The target is an ArsR family transcriptional regulator from Maridesulfovibrio sp.

Target sequence: MDYPERVAQHLRITILRFLQEEANYALNEDILLDLTVEYAFDRDSSRLRKELRWLEDQGLVELKDVNGLYIATLTKRGSDVANGKKHDGVKKPEPRL

Starting nanobody, numbered sequentially along the chain: EVQLVESGGGLVQPGGSLRLSCAASGSTSGLMLMAWYRQAPGKGRELVAGIQRSGYTLYADSVKGRFTISRDNAKNTLYLQMNSLRPEDTAVYYCAFLIRTRDGNTVDKYWGQGTLVTVSS

A model of the two together, with the target as the first chain:
């Protein structure tokens, strides 16, 4: 257990929310790292990659390895979760204003 | 290039309220996140609240329920309504815009100059 499950679940919803905001629902992992650091997560690329793989295993994102860099694309199920559908292991998103 | 100017800070008693504003000028093409940060004396800068283009918001646990982030797209202005202020909210408050670079591969962060909030009896 490298860090609390609470932190992992918060990181997961944060990733899904940033992907949801993009017109093509995709971001590379370098951008995701920059964005998640602003939400007070440590700059830890291996942790981010671990959570991206977890999200792919759950069917919430698809990952493509382009020259050693993941591009994450949100799936339909991932978009549902980003918008509030319950998923074990992912923190429920804050209500929209 | 984006320029951000904060306003609305000041001296207020515990339990009081303040509303901070952040006026943005310049191009915001590629904007990903608008946020308020704060830095208390002797401490690091910490996220207070963020809002995405769609209006989705995030708050630090310490301010949840007391602070509200919002924006006015017509005026290109970001707001932070701070209610039930406590002495520990004393800090310089900064707005920041995170904007995807033209090549799309990275994110640039733009800061305002900061506005001081002092909560003291």

All structures and outcomes here are model predictions, and none comes from an experiment.

## Mutant 1: S54L+L58D

S54L+L58D, in the binder's CDR2, is predicted to improve binding. S54 hydrogen bonds to target R17, E21 and R96, whereas leucine keeps only a backbone bond to E21 and rests against that residue. D58 preserves the old leucine's contact with target Y39 and adds a hydrogen bond to target H10, which may reward a polar side chain here. Nearby, binder Q52 and R53 gain hydrogen bonds, though R53 loses its salt bridge to target E22. Either mutation could be responsible, and both enter the baseline.

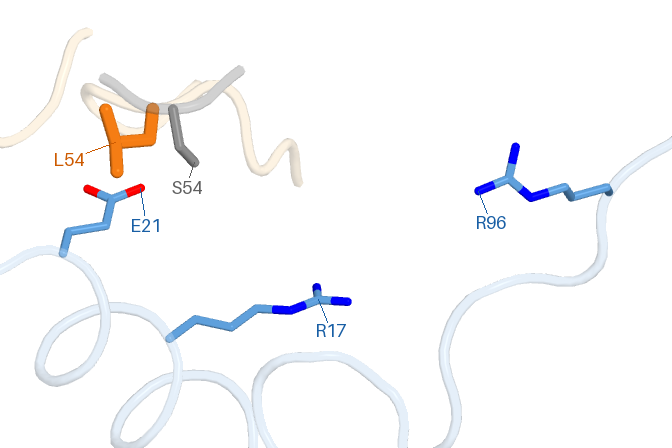
S54L, with the old side chain in gray, the new one in orange and target R17, E21 and R96 in blue. Here and below, any dashes link polar atoms that lie close in one sampled model; a bond that most other predictions lack is treated as absent in the text.

## Mutant 2: L98I

With L98I in CDR3, computed binding holds steady. Both isomers lie against target E38, so moving the side chain's branch point seems to matter little. The baseline keeps leucine.

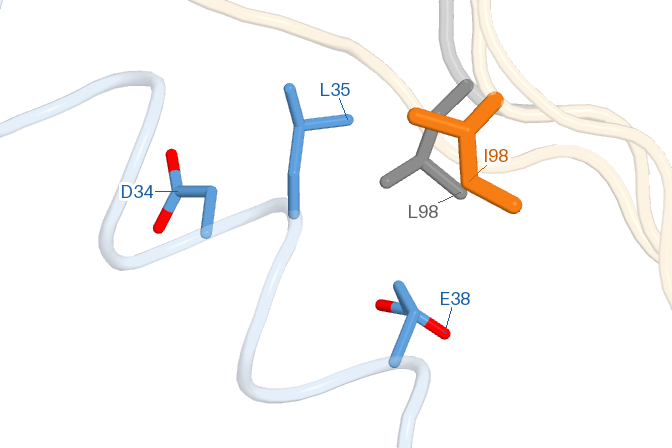
L98I beside target D34, L35 and E38.

## Mutant 3: N105G

N105G, also in CDR3, leaves predicted affinity about the same and is not kept. Asparagine and glycine both merely graze target N28 and I31, suggesting that the side chain contributes little.

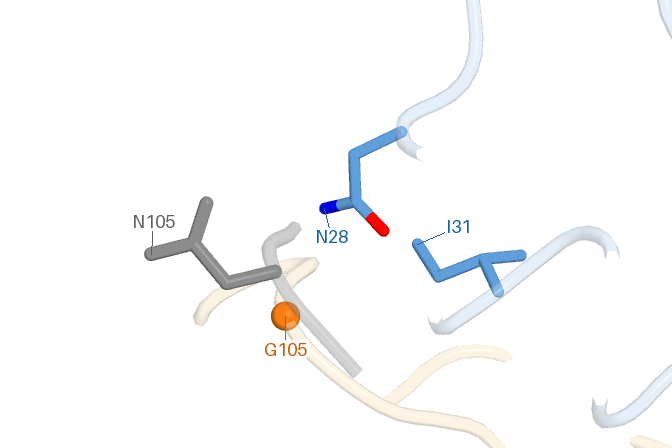
N105G with target N28 and I31.

## Mutant 4: L33H+R53N

L33H+R53N underperforms badly in silico and is dropped. In CDR1, histidine retains the leucine's contacts with target F18, E38 and Y39 and even hydrogen bonds to Y39, but a polar ring may suit this largely aromatic patch less well. In CDR2, N53 loses the arginine's hydrogen bonds to target E21. Either change could account for the decline.

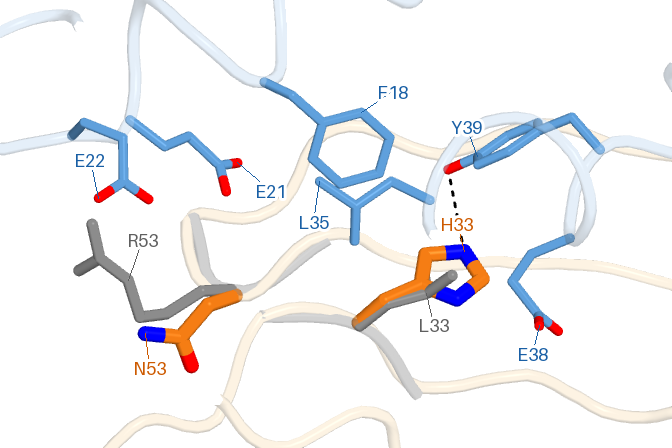
L33H+R53N with target F18, E21, E38 and Y39.

## Mutant 5: I51M+D58R

The CDR2 pair I51M+D58R makes no appreciable difference to predicted binding. I51 only skims target Y39, while methionine reaches target L97. R58 trades the aspartate's hydrogen bond to target H10 for one to the backbone of target Y39, and lies along Y39 and F41. The new contacts may offset the lost one, and the baseline stays.

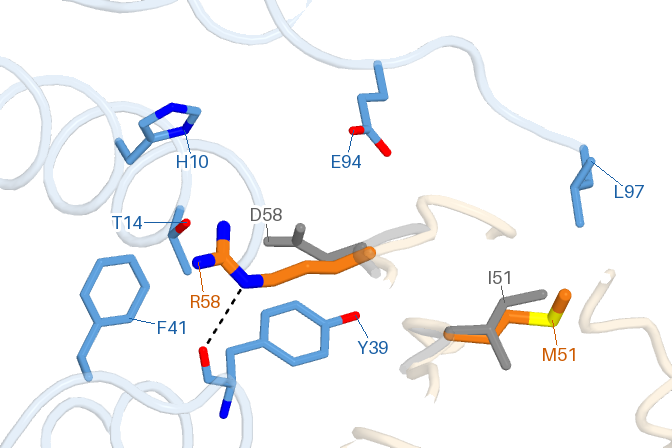
I51M+D58R with target H10, Y39, F41 and L97.

## Mutant 6: Y56F+T106G

With Y56F+T106G, computed binding goes up. Y56 in CDR2 contacts target R17 and E21, and phenylalanine extends that footprint to target Q20 and R96. Position 106 in CDR3 hardly reaches target I31 before or after. Broader ring packing is a plausible cause, but a change in loop flexibility from glycine is possible too. Both mutations are carried forward.

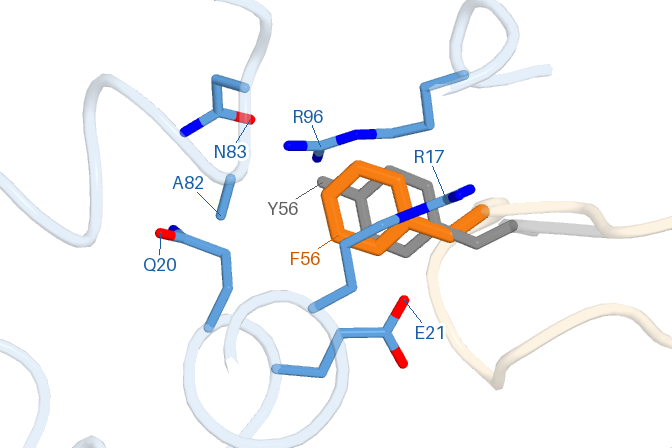
Y56F among target R17, Q20, E21 and R96.

## Mutant 7: G55D+L98R

G55D+L98R is a far poorer predicted binder and is discarded. In the baseline, G55 in CDR2 makes a main-chain hydrogen bond with target L97, and binder L98 leans on target E38. The mutant cannot be placed reliably on the target, so there are no new contacts to show which added charge, if either, is the problem.

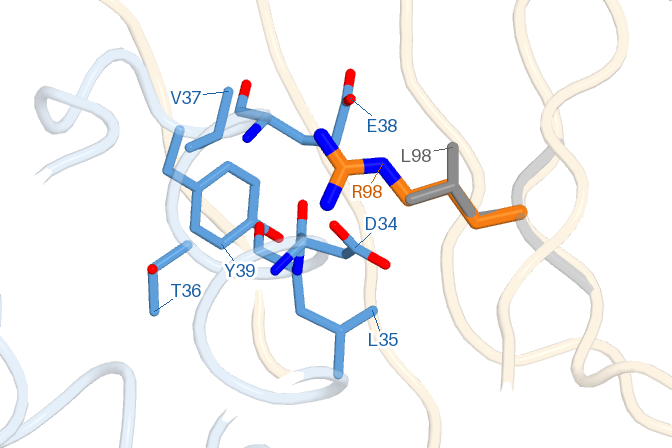
L98R overlaid on the baseline pose, near target residues D34 to Y39.

## Mutant 8: G55Y

G55Y performs on a par with the baseline in silico and is not adopted. The backbone bond to target L97 gives way to one with target E21, and the ring meets target R96. Binder F56 gains a backbone bond, while binder T57 loses contacts with target R17 and L97. The loop appears to accommodate the bulk by exchanging interactions.

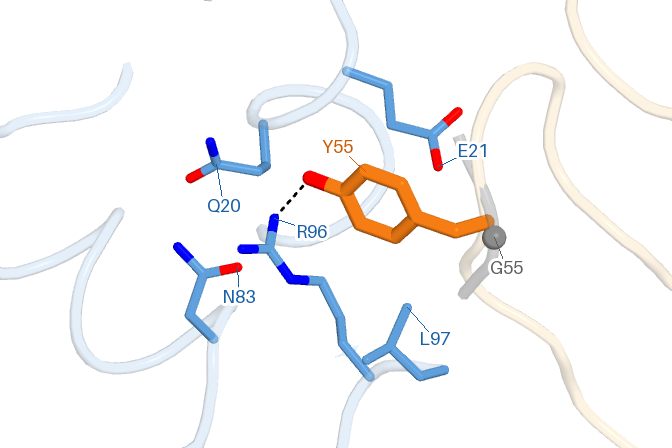
G55Y with target E21, R96 and L97.

## Mutant 9: Q52F

For Q52F in CDR2, predicted affinity is higher. Phenylalanine gives up the glutamine's hydrogen bonds to target R17 and E21 but still sits against R17, F18 and E21. An aromatic ring probably suits the surface formed by F18 and the aliphatic stems of its charged neighbors. Binder M32 also gains contact with target F18, and framework Y37 shifts a hydrogen bond from target E38 to the Y39 backbone. Q52F joins the baseline.

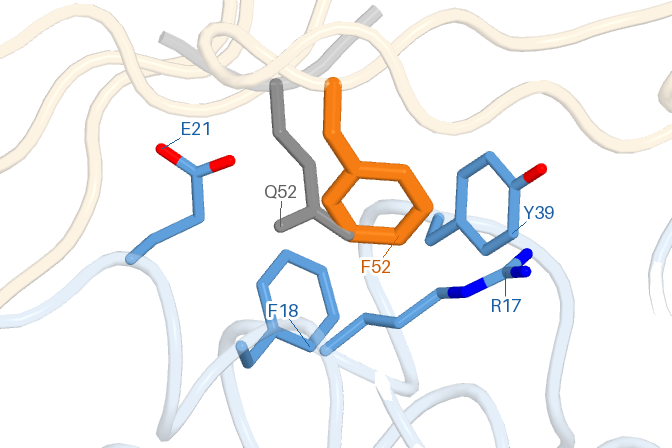
Q52F with target R17, F18, E21 and Y39.

## Mutant 10: F52M+F56Y

F52M+F56Y is predicted to impair binding severely, so both phenylalanines stay. Methionine covers the same target residues as F52, plus Y39, but is flexible and lacks a flat face. Y56 hydrogen bonds to target N83, and its packing moves from target Q20 and A82 toward E21 and R96. The contacts that binder M32 and Y37 gained with Q52F disappear.

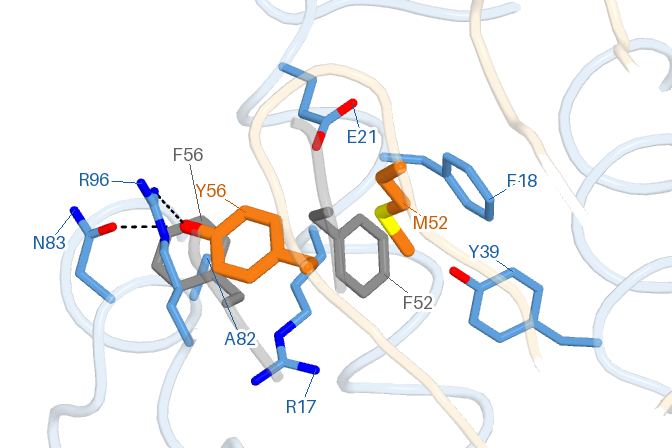
F52M+F56Y with target R17, F18, E21 and N83.

## Mutant 11: L98Y+R100L

With L98Y+R100L in CDR3, computed binding goes down sharply. Tyrosine keeps the leucine's contacts with target E38 and Y39 and adds a hydrogen bond to the E38 backbone. L100, however, loses the arginine's salt bridge to target E22 and most of its contact with target I31. The missing charge pair is a reasonable suspect, though the bulkier tyrosine cannot be excluded. Neither is retained.

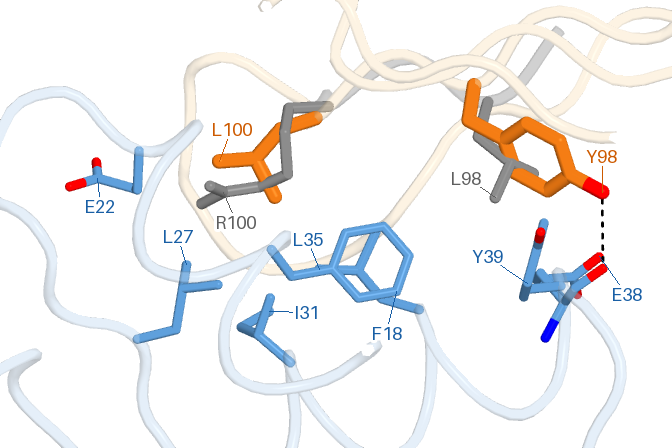
L98Y+R100L with target E22, I31, E38 and Y39.

## Mutant 12: F56Y

F56Y alone leaves predicted affinity essentially unchanged, and F56 remains. Both rings contact target R17, Q20, A82 and N83, and the tyrosine's added hydrogen bonds to Q20 and N83 bring no evident benefit. This implicates F52M, alone or in combination, in mutant 10. It also cautions against crediting mutant 6 solely to removal of the hydroxyl.

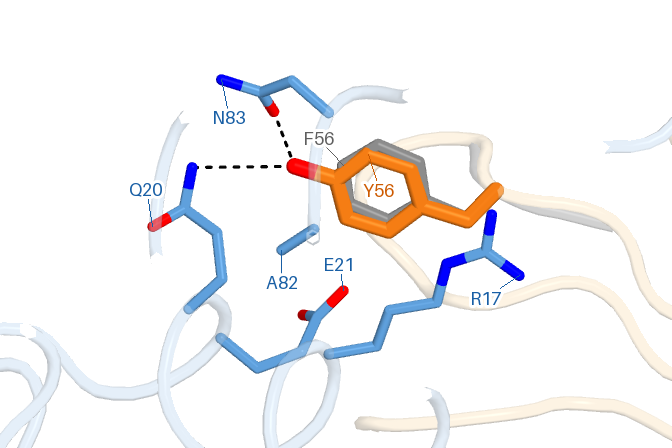
F56Y with target R17, Q20, A82 and N83.

## Mutant 13: M32L+R53S

M32L+R53S is a comparable predicted binder and is not taken forward. In CDR1, leucine matches the methionine's contacts with target F18, E21 and L35. S53 loses the arginine's salt bridge to target E21 but still bonds to it through its own backbone. That bond, absent in mutant 4, may matter more than the charge.

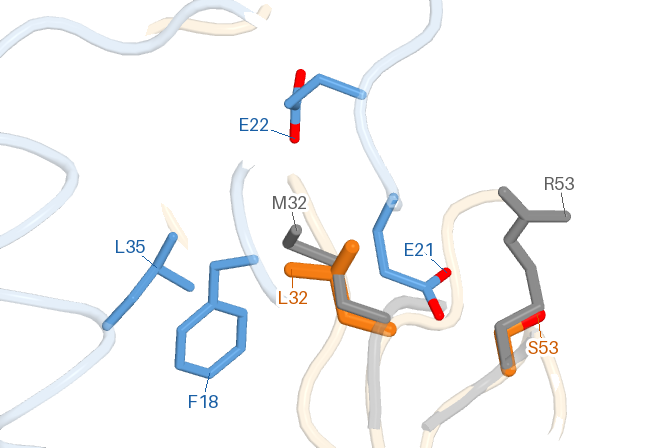
M32L+R53S with target F18, E21, E22 and L35.

## Mutant 14: L33S

L33S makes predicted affinity much lower and is rejected. Leucine nestles against target F18 and Y39, whereas the small, polar serine only brushes target E38. Binder L98 also loses contact with target Y39. This single mutation argues that the aromatic patch needs hydrophobic bulk at position 33, which also fits the histidine in mutant 4.

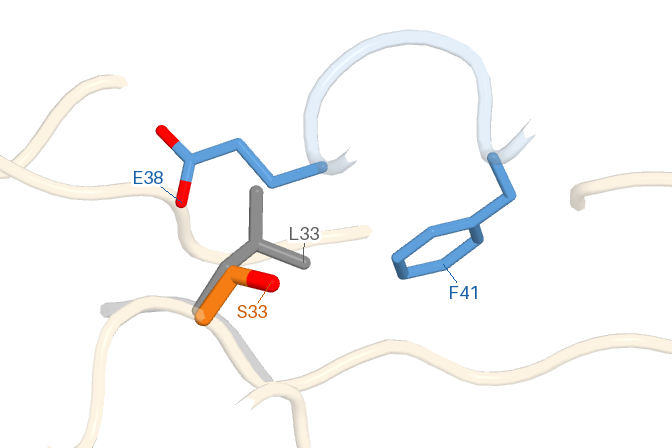
L33S near target E38 and F41, with the old binder overlaid on the new pose.

## Mutant 15: R53Y+L54Y

R53Y+L54Y underperforms by a wide margin in silico and is set aside. Both original residues hydrogen bond to target E21 through their backbones, and L54 also touches target Q20. Adjacent tyrosines might crowd this part of CDR2, but the model gives no trustworthy arrangement in which to check that.

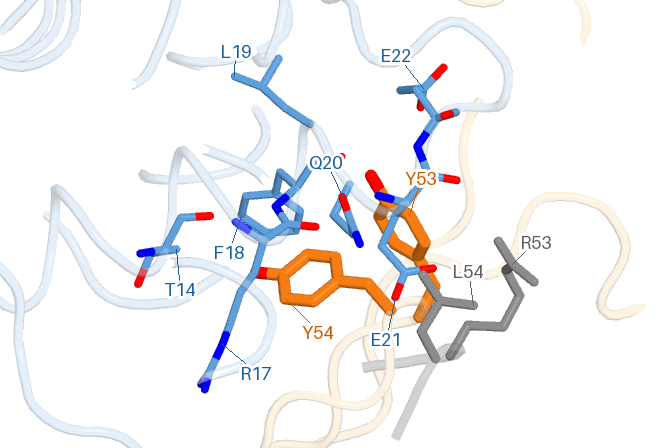
R53Y+L54Y overlaid on the baseline pose, near target Q20, E21 and E22.

## Mutant 16: L54S+D58I

L54S+D58I is predicted to impair binding greatly and is not kept. Serine hydrogen bonds to target R17 and E21, but the leucine's packing disappears, as do the backbone bonds from binder positions 53 and 54 to E21. I58 still contacts target Y39 but loses the aspartate's hydrogen bonds to target H10 and Y39 and its salt bridge to target K91. As in mutant 1, the two effects cannot be separated.

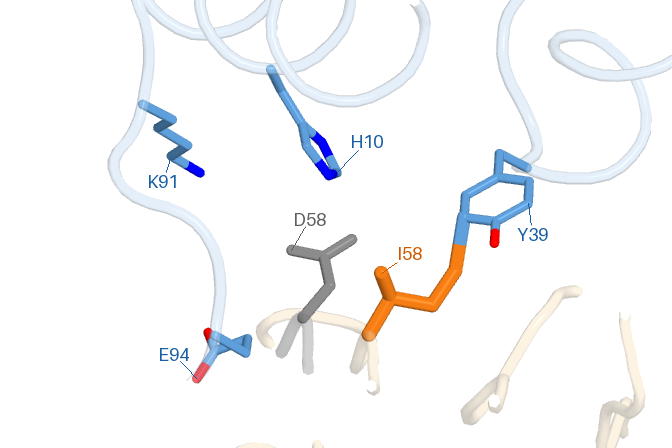
D58I with target H10, Y39, K91 and E94.

## What the predictions favor

The best design carries Q52F+S54L+Y56F+L58D+T106G. It is a far better predicted binder than the start, with a confidently modelled interface.

Final sequence: EVQLVESGGGLVQPGGSLRLSCAASGSTSGLMLMAWYRQAPGKGRELVAGIFRLGFTDYADSVKGRFTISRDNAKNTLYLQMNSLRPEDTAVYYCAFLIRTRDGNGVDKYWGQGTLVTVSS

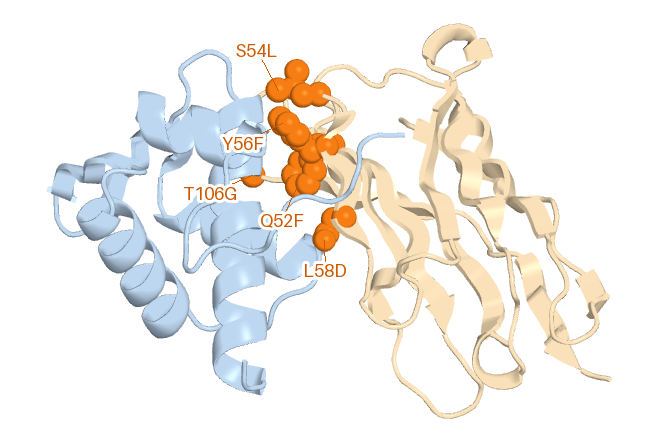
The final complex, with the target in pale blue, the binder in pale orange and side chains that differ from the start as orange spheres.

The predictions favor hydrophobic cover for target F18 and Y39, supplied by leucine at binder position 33 and phenylalanine at 52. Methionine or leucine appears to serve at 32, and either phenylalanine or tyrosine at 56 can lie against target R17 and Q20.

Around this core, they favor a CDR2 whose backbone at 53 and 54 bonds to target E21, with leucine at 54 and a hydrogen-bonding side chain such as aspartate at 58. In CDR3, the preferred designs have an aliphatic residue at 98 and arginine at 100, facing target E22.

The changes to avoid are a polar residue at 33, probably loss of the ring at 52, and the pairs R53Y+L54Y, G55D+L98R, L98Y+R100L and L54S+D58I. Extra hydrogen bonds alone do not reliably raise predicted affinity for this target.